The target is a dATP/dGTP diphosphohydrolase N-terminal domain-containing protein from a marine sediment metagenome. Its binding site is largely helical, with exposed aromatic side chains among charged ones. The binder is an antibody Fv. Every complex here is a model, and every binding outcome is a prediction drawn from it, not a measurement.

Target sequence: MNERDRLLRTAIFDEIDTERKRDEELWGHEFDNKNTPNDWVTFVIWYLSRMADVNPLRRDGGKGYSTHYRLNIIKAAVVIVAAIEAFDRAQGAVKRHYE

Starting Fv: VH: EVQLQQSGPVLVKPGASVKISCKASGYGSTIPLVHWVRQSNGKSLEWIGRIDVRDDKTSYKHNFKDKASLTVDKSSSTAYMELHSLTSEDSAVYYCARLLLDYWGQGTTLTVSS VL: QAVVTQESALTTSPGETVTLTCRSSTGAVGTDYSANWVQEKPDHLFTGLIAGTRIRLPGVPARFSGSLIGDKAALTITGAQTEDEAIYFCALEYKDLMVFGGGTKLTVL

The two are predicted to dock like this:
């Protein structure tokens, strides 16, 4: 993997982590633990379906469309991370020997 | 499953205001977005508006902008709809529904009678 | 001020495939709108089926599918069952706004 691709991927993970931390301030683990697997899937679907709400014929330019698309994809990823965290907590907190 | 529990039926006179509640309970009670919909005469559905629980951002159907006010109390997982300046034409069953219209409350019957 | 139009009623039989449609007076589904499909069973039991025009919601039976037919949204029930007798609403969404259709009464005989 070349340096450009590695830097790009690292920046994406940093963005997801930043948004995940912001969501933790709003919802916390208590709220997240109340979600069922179907709830988590529904929340991911919500963010993905908002991409379909963007009208490509709008005259305000590709910036608005590209920004909404990327924002919703990032939000969907953040929800997926939260879902995995909640799943792992429910399994009795898997401990890694080298933590 | 998520349960959306709405406040009970309301009978009021024309000109009154009413506040209808929608409380999420059970697993999945964290609801990031709530829609409000009314059904008149048991047939047609009319979308009133929605509120995003994270930032309190609201959107309303044009004809409901001055009729309805949506709020949310995150600490109690309760969304509210206040209806203003009621007339007999506002008599309907009012529903809350989460996010993708996947789960709905049981409905709140509003009767506006002179 | 979009008017959202659905068939008022359709009749089918168990095992048959039936398709309900939904269109806007002011634009095309897929281009201008996305579609949500909701089922109403007796005693005002509302359940979401489809979001984003084609995404089946979790827990919804696989016989339900969402699609486009030209500029209209379509809900297809492949192998209808007697329990599918209900009223089906589409809700067309543009940005943060939503408009319901009049609903289609599906009879399964």

Binder residues are marked HC (heavy chain) or LC (light chain) and numbered sequentially along each chain, not by an antibody scheme. Unmarked residues belong to the target. Each variant is compared with the parent, the best design up to that point.

## Variant 1: HC P32T, LC L57I, LC Y94V

These replacements leave the predicted hold on the target tighter. In CDR-H1, HC T32 lies against W27, whereas the proline met F43. LC I57 gives up a contact with I45, and LC V94 loses a faint one with D53. Meanwhile HC R54 shifts from L26 toward D23, and HC D55 pairs with K75. The credit cannot be divided, and all three go forward.

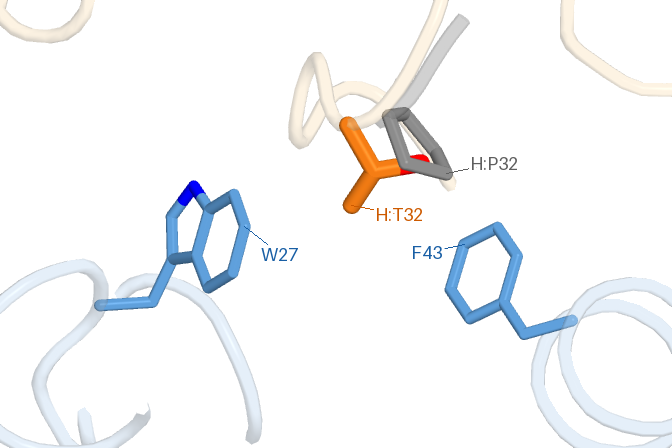
HC P32T beside W27 and F43, with the old side chain gray, the new one orange and target residues blue. Dashes in these pictures mark polar contacts in a single prediction; a bond that most other predictions lack is treated as absent in the text.

## Variant 2: HC D52E, HC R54K, LC D96Y

If these replacements are made, the binder is expected to bind worse, and the parent stays. No reliable pose emerges. In the parent, HC D52 and LC D96 make no stable contact, but HC R54 in CDR-H2 forms a salt bridge with D23, rests against W27 and hydrogen-bonds to Y47 and the K75 backbone. Lysine probably cannot reproduce that network.

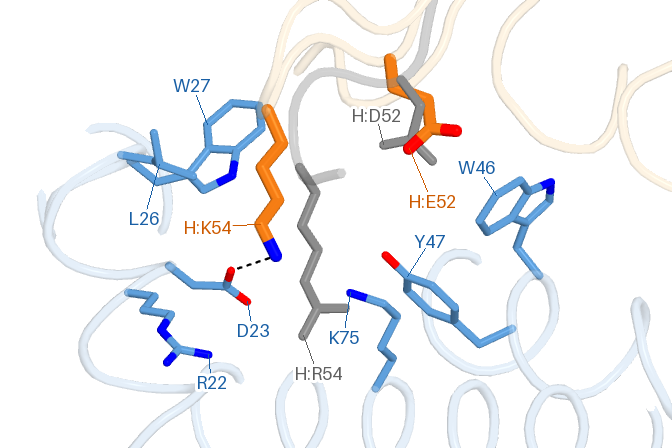
HC R54K and HC D52E with D23, W27, W46, Y47 and K75.

## Variant 3: HC L99W, HC D102T

Once this CDR-H3 pair is adopted, the binder is predicted to bind far more loosely, so the parent is kept. The model finds no dependable placement. HC L99 nestles among T42, F43 and W46, while HC D102 only grazes T42, so the bulky indole is the likelier cause.

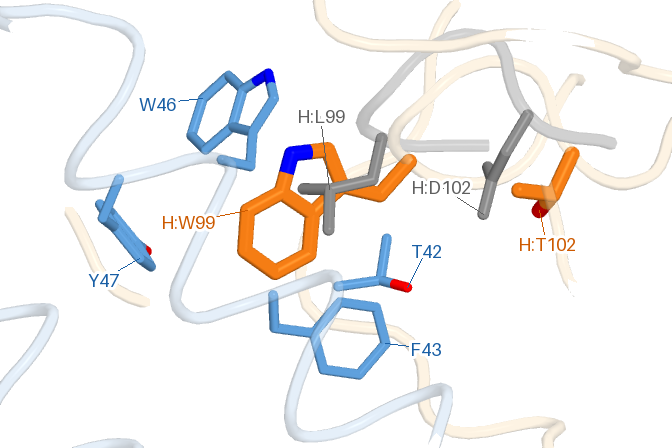
HC L99W and HC D102T near T42, F43, W46 and Y47.

## Variant 4: HC I31L, HC R50I

Here the replacements lower predicted binding sharply and are dropped. Again the pose is uncertain. HC I31 only brushes W27, but HC R50 lies against W46, despite the like charge of target R50 nearby. Arginine stacks well on tryptophan, and losing that may outweigh any relief from repulsion.

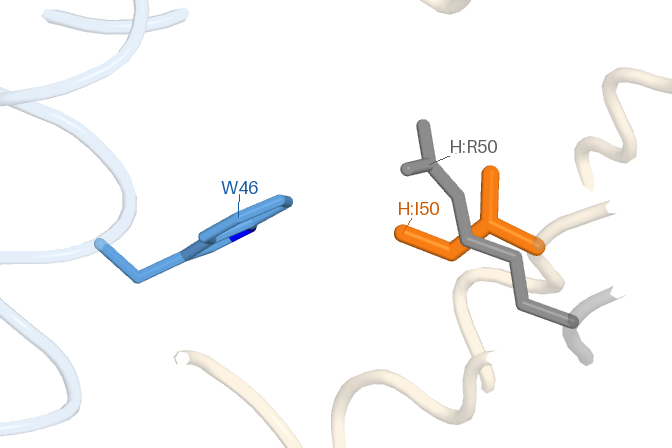
HC R50I next to W46.

## Variant 5: HC D52E, LC S34P

This pair tightens the modelled hold and joins the parent. The longer HC E52 just reaches W46. In CDR-L1, LC P34 extends the serine's light touch on S49 to R50, M51 and A52. These contacts are too faint to explain much, though proline may stiffen the loop. HC D52E is evidently tolerated in this company.

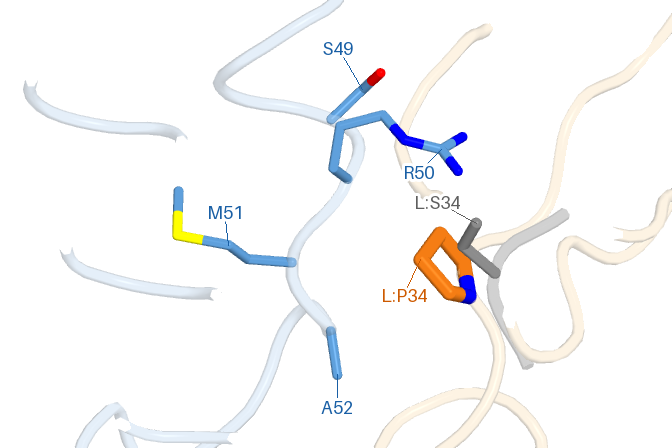
LC S34P alongside S49, R50, M51 and A52.

## Variant 6: HC R50L, LC R54K

With these replacements the binder should bind worse, by prediction, and the parent stands. HC L50 loses W46, and LC K54 in CDR-L2 loses the arginine's salt bridge with D53. HC E52 takes over a hydrogen bond to Y47 from HC D55, which also leaves K75. Either lost arginine could be responsible.

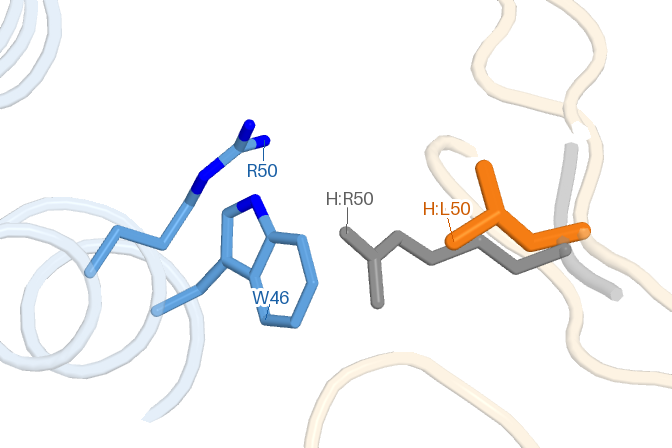
HC R50L with target W46 and R50.

## Variant 7: HC Y27G, HC L100F, LC T31S

Adopting this set makes the modelled complex far looser, so it is set aside. HC G27 scarcely reaches K34 and T36, which the tyrosine covered. HC F100 keeps the leucine's partners, T42, I45 and W46, and LC S31 gains a backbone hydrogen bond to Y65. However, HC R50 leaves W46 and HC R54 leaves Y47. The missing tyrosine or crowding by phenylalanine could unsettle the fit.

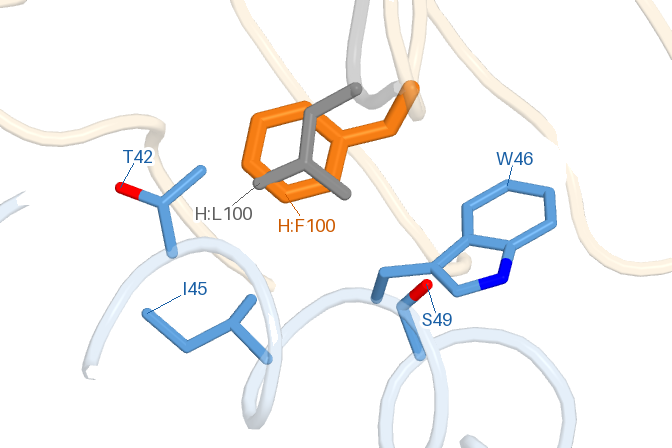
HC L100F among T42, I45, W46 and S49.

## Variant 8: HC Y27R, HC R54K

These two lower computed binding, and neither is kept. HC R27 retains T36 but loses K34, a fellow positive charge. HC K54 preserves the D23 salt bridge, yet lets go of W27 and Y47 and approaches R22. Charge alone seems a poor substitute for arginine's flat, hydrogen-bonding guanidinium.

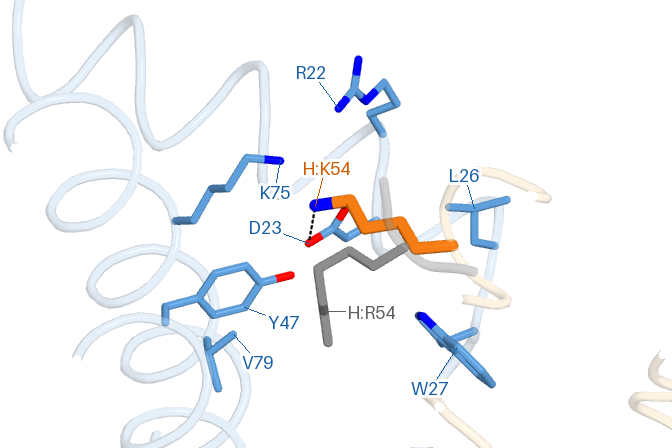
HC R54K with R22, D23, L26, W27 and Y47.

## Variant 9: HC L99F

HC L99F leaves the predicted grip looser, and the parent remains. The ring still meets F43 and W46 but not T42. Farther away, HC Y27 loses K34 and HC R54 loses its bond to Y47. As with tryptophan, an aromatic side chain seems too large to seat here.

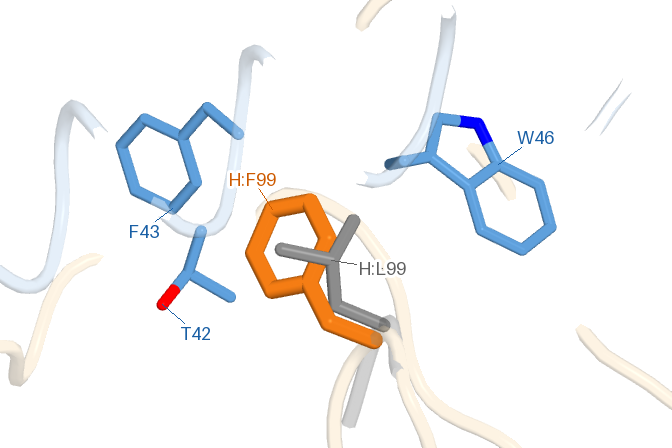
HC L99F facing T42, F43 and W46.

## Variant 10: HC L99I

If HC L99I is made, the binder is predicted to bind better, and this becomes the parent. Isoleucine also keeps F43 and W46 and loses T42, so that loss is unlikely to explain the phenylalanine result. The contacts show no gain, but a compact, beta-branched shape may fit these rings better.

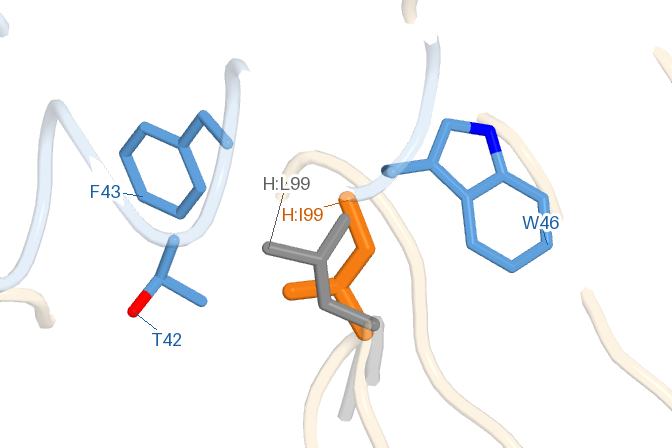
HC L99I facing T42, F43 and W46.

## Variant 11: HC G28D, HC R54K

With this pair adopted, the binder is expected to bind far more loosely, and the parent is retained. No trustworthy pose results. The backbone of HC G28 hydrogen-bonds to D39 and the K34 backbone, so aspartate would bring bulk and negative charge close to another carboxylate. Lysine again puts the HC R54 network at risk, and both may contribute.

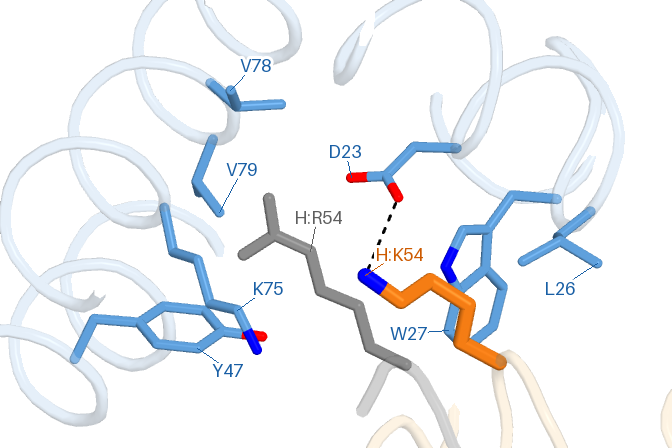
HC R54K with D23, W27, Y47 and K75.

## Variant 12: HC R98Q

Here HC R98Q lowers predicted binding and is discarded. Neutral glutamine loses the CDR-H3 salt bridge with D39 and finds no other partner. HC R54 also loses its hydrogen bonds to Y47 and K75, and new contacts from HC T32 and framework HC K74 do not compensate. The charge pair probably helps position the heavy chain.

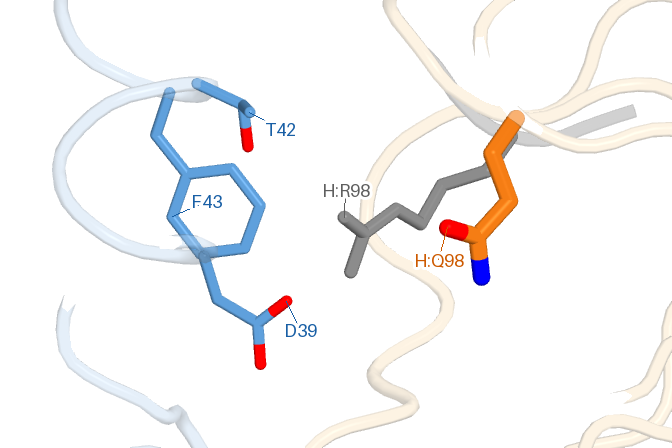
HC R98Q near D39, T42 and F43.

## Variant 13: LC G30T, LC Y33F

These CDR-L1 replacements leave the predicted hold about as it was, so the parent is unchanged. A glancing contact with D53 disappears at LC 30 and appears at LC 33, while LC E93 loses its packing against R50. Both positions look peripheral.

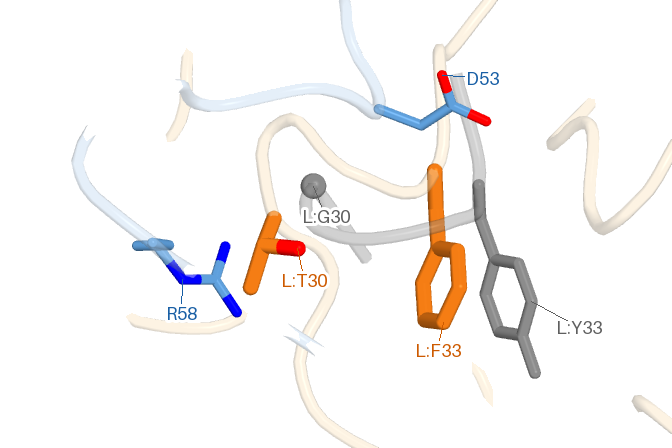
LC G30T and LC Y33F near D53 and R58.

## Variant 14: HC T32I, LC K95M

If both are made, modelled binding improves, and both are carried forward. HC I32 spans W27 and F43, each reached separately by threonine and proline, although HC T30 loses F31 and HC D55 its bond to Y47. Neither residue at LC 95 makes a lasting contact here. The added hydrophobic surface is a plausible cause, but is not tested alone.

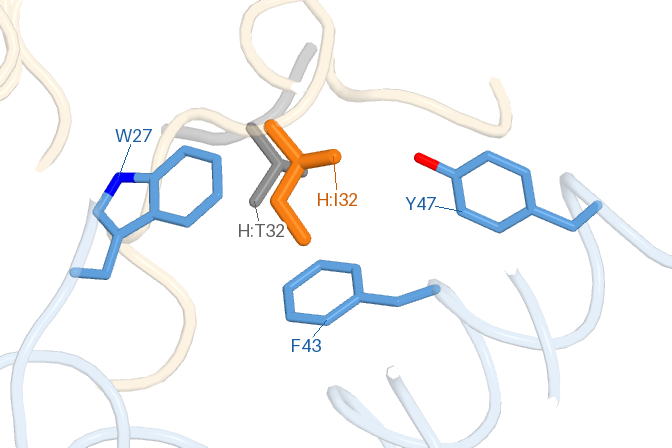
HC T32I with W27, F43 and Y47.

## Variant 15: HC T30K, HC V53T

Once these are adopted, the binder is predicted to bind more loosely, so they go no further. Both positions still touch W27, and HC K30 adds F31 and a salt bridge with D32. But HC I32 moves from W27 to Y47, and HC R54 loses its Y47 hydrogen bond. The new charge pair apparently cannot offset a disturbed, more polar rim around W27.

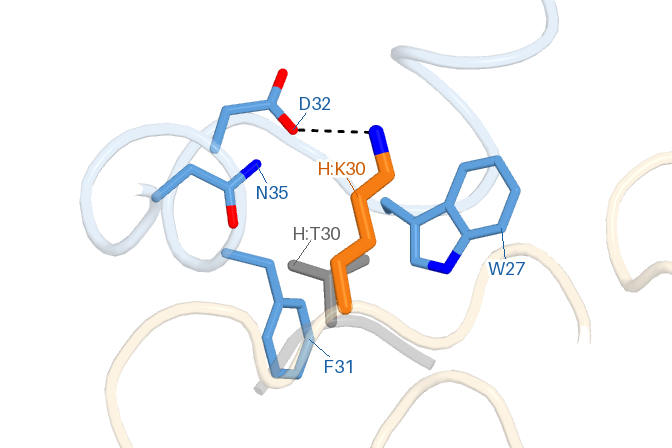
HC T30K with W27, F31, D32 and N35.

## Variant 16: LC E93D

LC E93D raises predicted binding and enters the parent. In CDR-L3, either acid lies against R50 and forms a salt bridge with it. The differences lie elsewhere: HC E52 pairs with K75, HC I99 reaches Y47, and LC T31 gains a backbone hydrogen bond to R58. The shorter side chain may let the Fv settle closer.

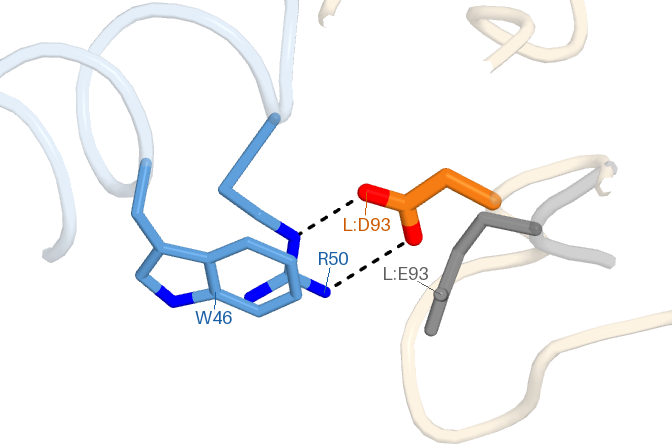
LC E93D beside W46 and R50.

## Variant 17: HC G28P

HC G28P leaves the computed hold far looser, and the parent is kept. Proline has no amide hydrogen and restricts the backbone. The hydrogen bonds to K34 and D39 vanish, HC Y27 loses K34 and N35, and HC T30 leaves W27. This turn appears to need glycine.

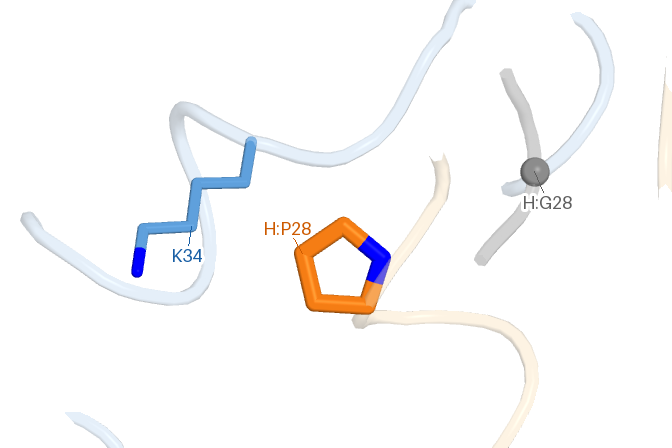
HC G28P near K34, with the old binder laid onto the new pose.

## Variant 18: HC I32L, LC G52L

If these are made, the binder is predicted to bind far worse, and the parent stays. HC L32 still meets W27 and F43. In CDR-L2, LC L52 presses on S49, where glycine only skimmed S49, A52 and D53. HC Y27 loses N35, HC E52 loses K75 and HC I99 loses Y47. The added light-chain bulk may prop the interface open, though the effects are not separated.

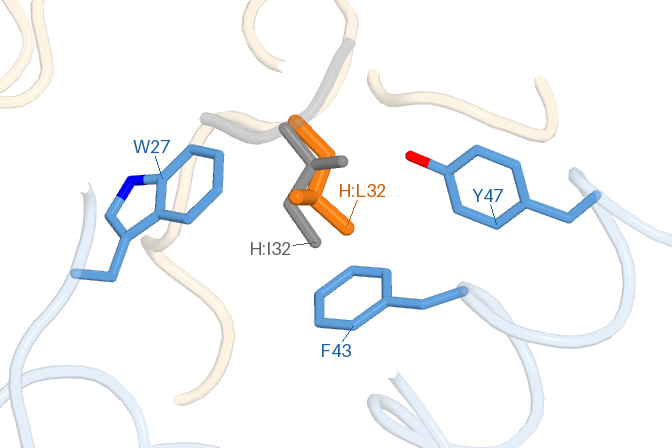
HC I32L with W27, F43 and Y47.

## What the target wants

The best design is variant 16, predicted to bind far better than the start, with a confidently modelled interface. It carries HC P32I, D52E and L99I, and LC S34P, L57I, E93D, Y94V and K95M.

Final Fv: VH: EVQLQQSGPVLVKPGASVKISCKASGYGSTIILVHWVRQSNGKSLEWIGRIEVRDDKTSYKHNFKDKASLTVDKSSSTAYMELHSLTSEDSAVYYCARILLDYWGQGTTLTVSS VL: QAVVTQESALTTSPGETVTLTCRSSTGAVGTDYPANWVQEKPDHLFTGLIAGTRIRIPGVPARFSGSLIGDKAALTITGAQTEDEAIYFCALDVMDLMVFGGGTKLTVL

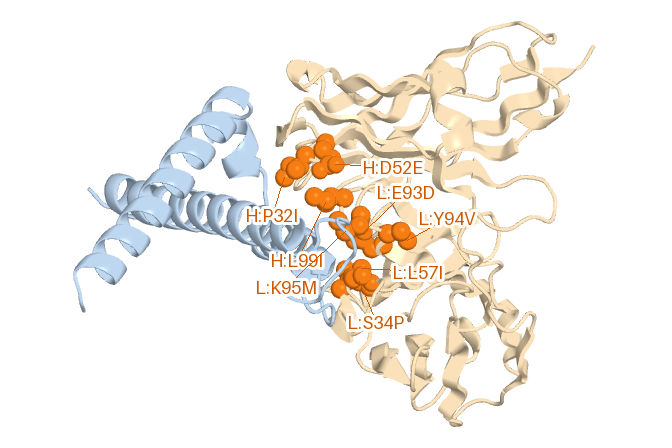
The final complex, with the target pale blue, the binder pale orange and side chains that differ from the start as orange spheres.

The predictions favor compact aliphatic side chains against the hydrophobic face of W27, F43, I45 and W46: isoleucine at HC 32 and HC 99, and leucine at HC 100. They also favor keeping HC G28 for its backbone bonds to K34 and D39, with HC Y27 alongside.

Around that core, the models prefer arginine at HC 98 for D39, at HC 54 for D23 and Y47, and probably at HC 50 for W46 and LC 54 for D53. Acids at HC 52 and HC 55 meet K75, and aspartate at LC 93 outperforms glutamate against R50.

The predictions argue against aromatics at HC 99 and against replacing HC G28 or HC R98. Less certainly, since these changes never come alone, they disfavor lysine at HC 54, aliphatic residues at HC 50 and bulk at LC 52.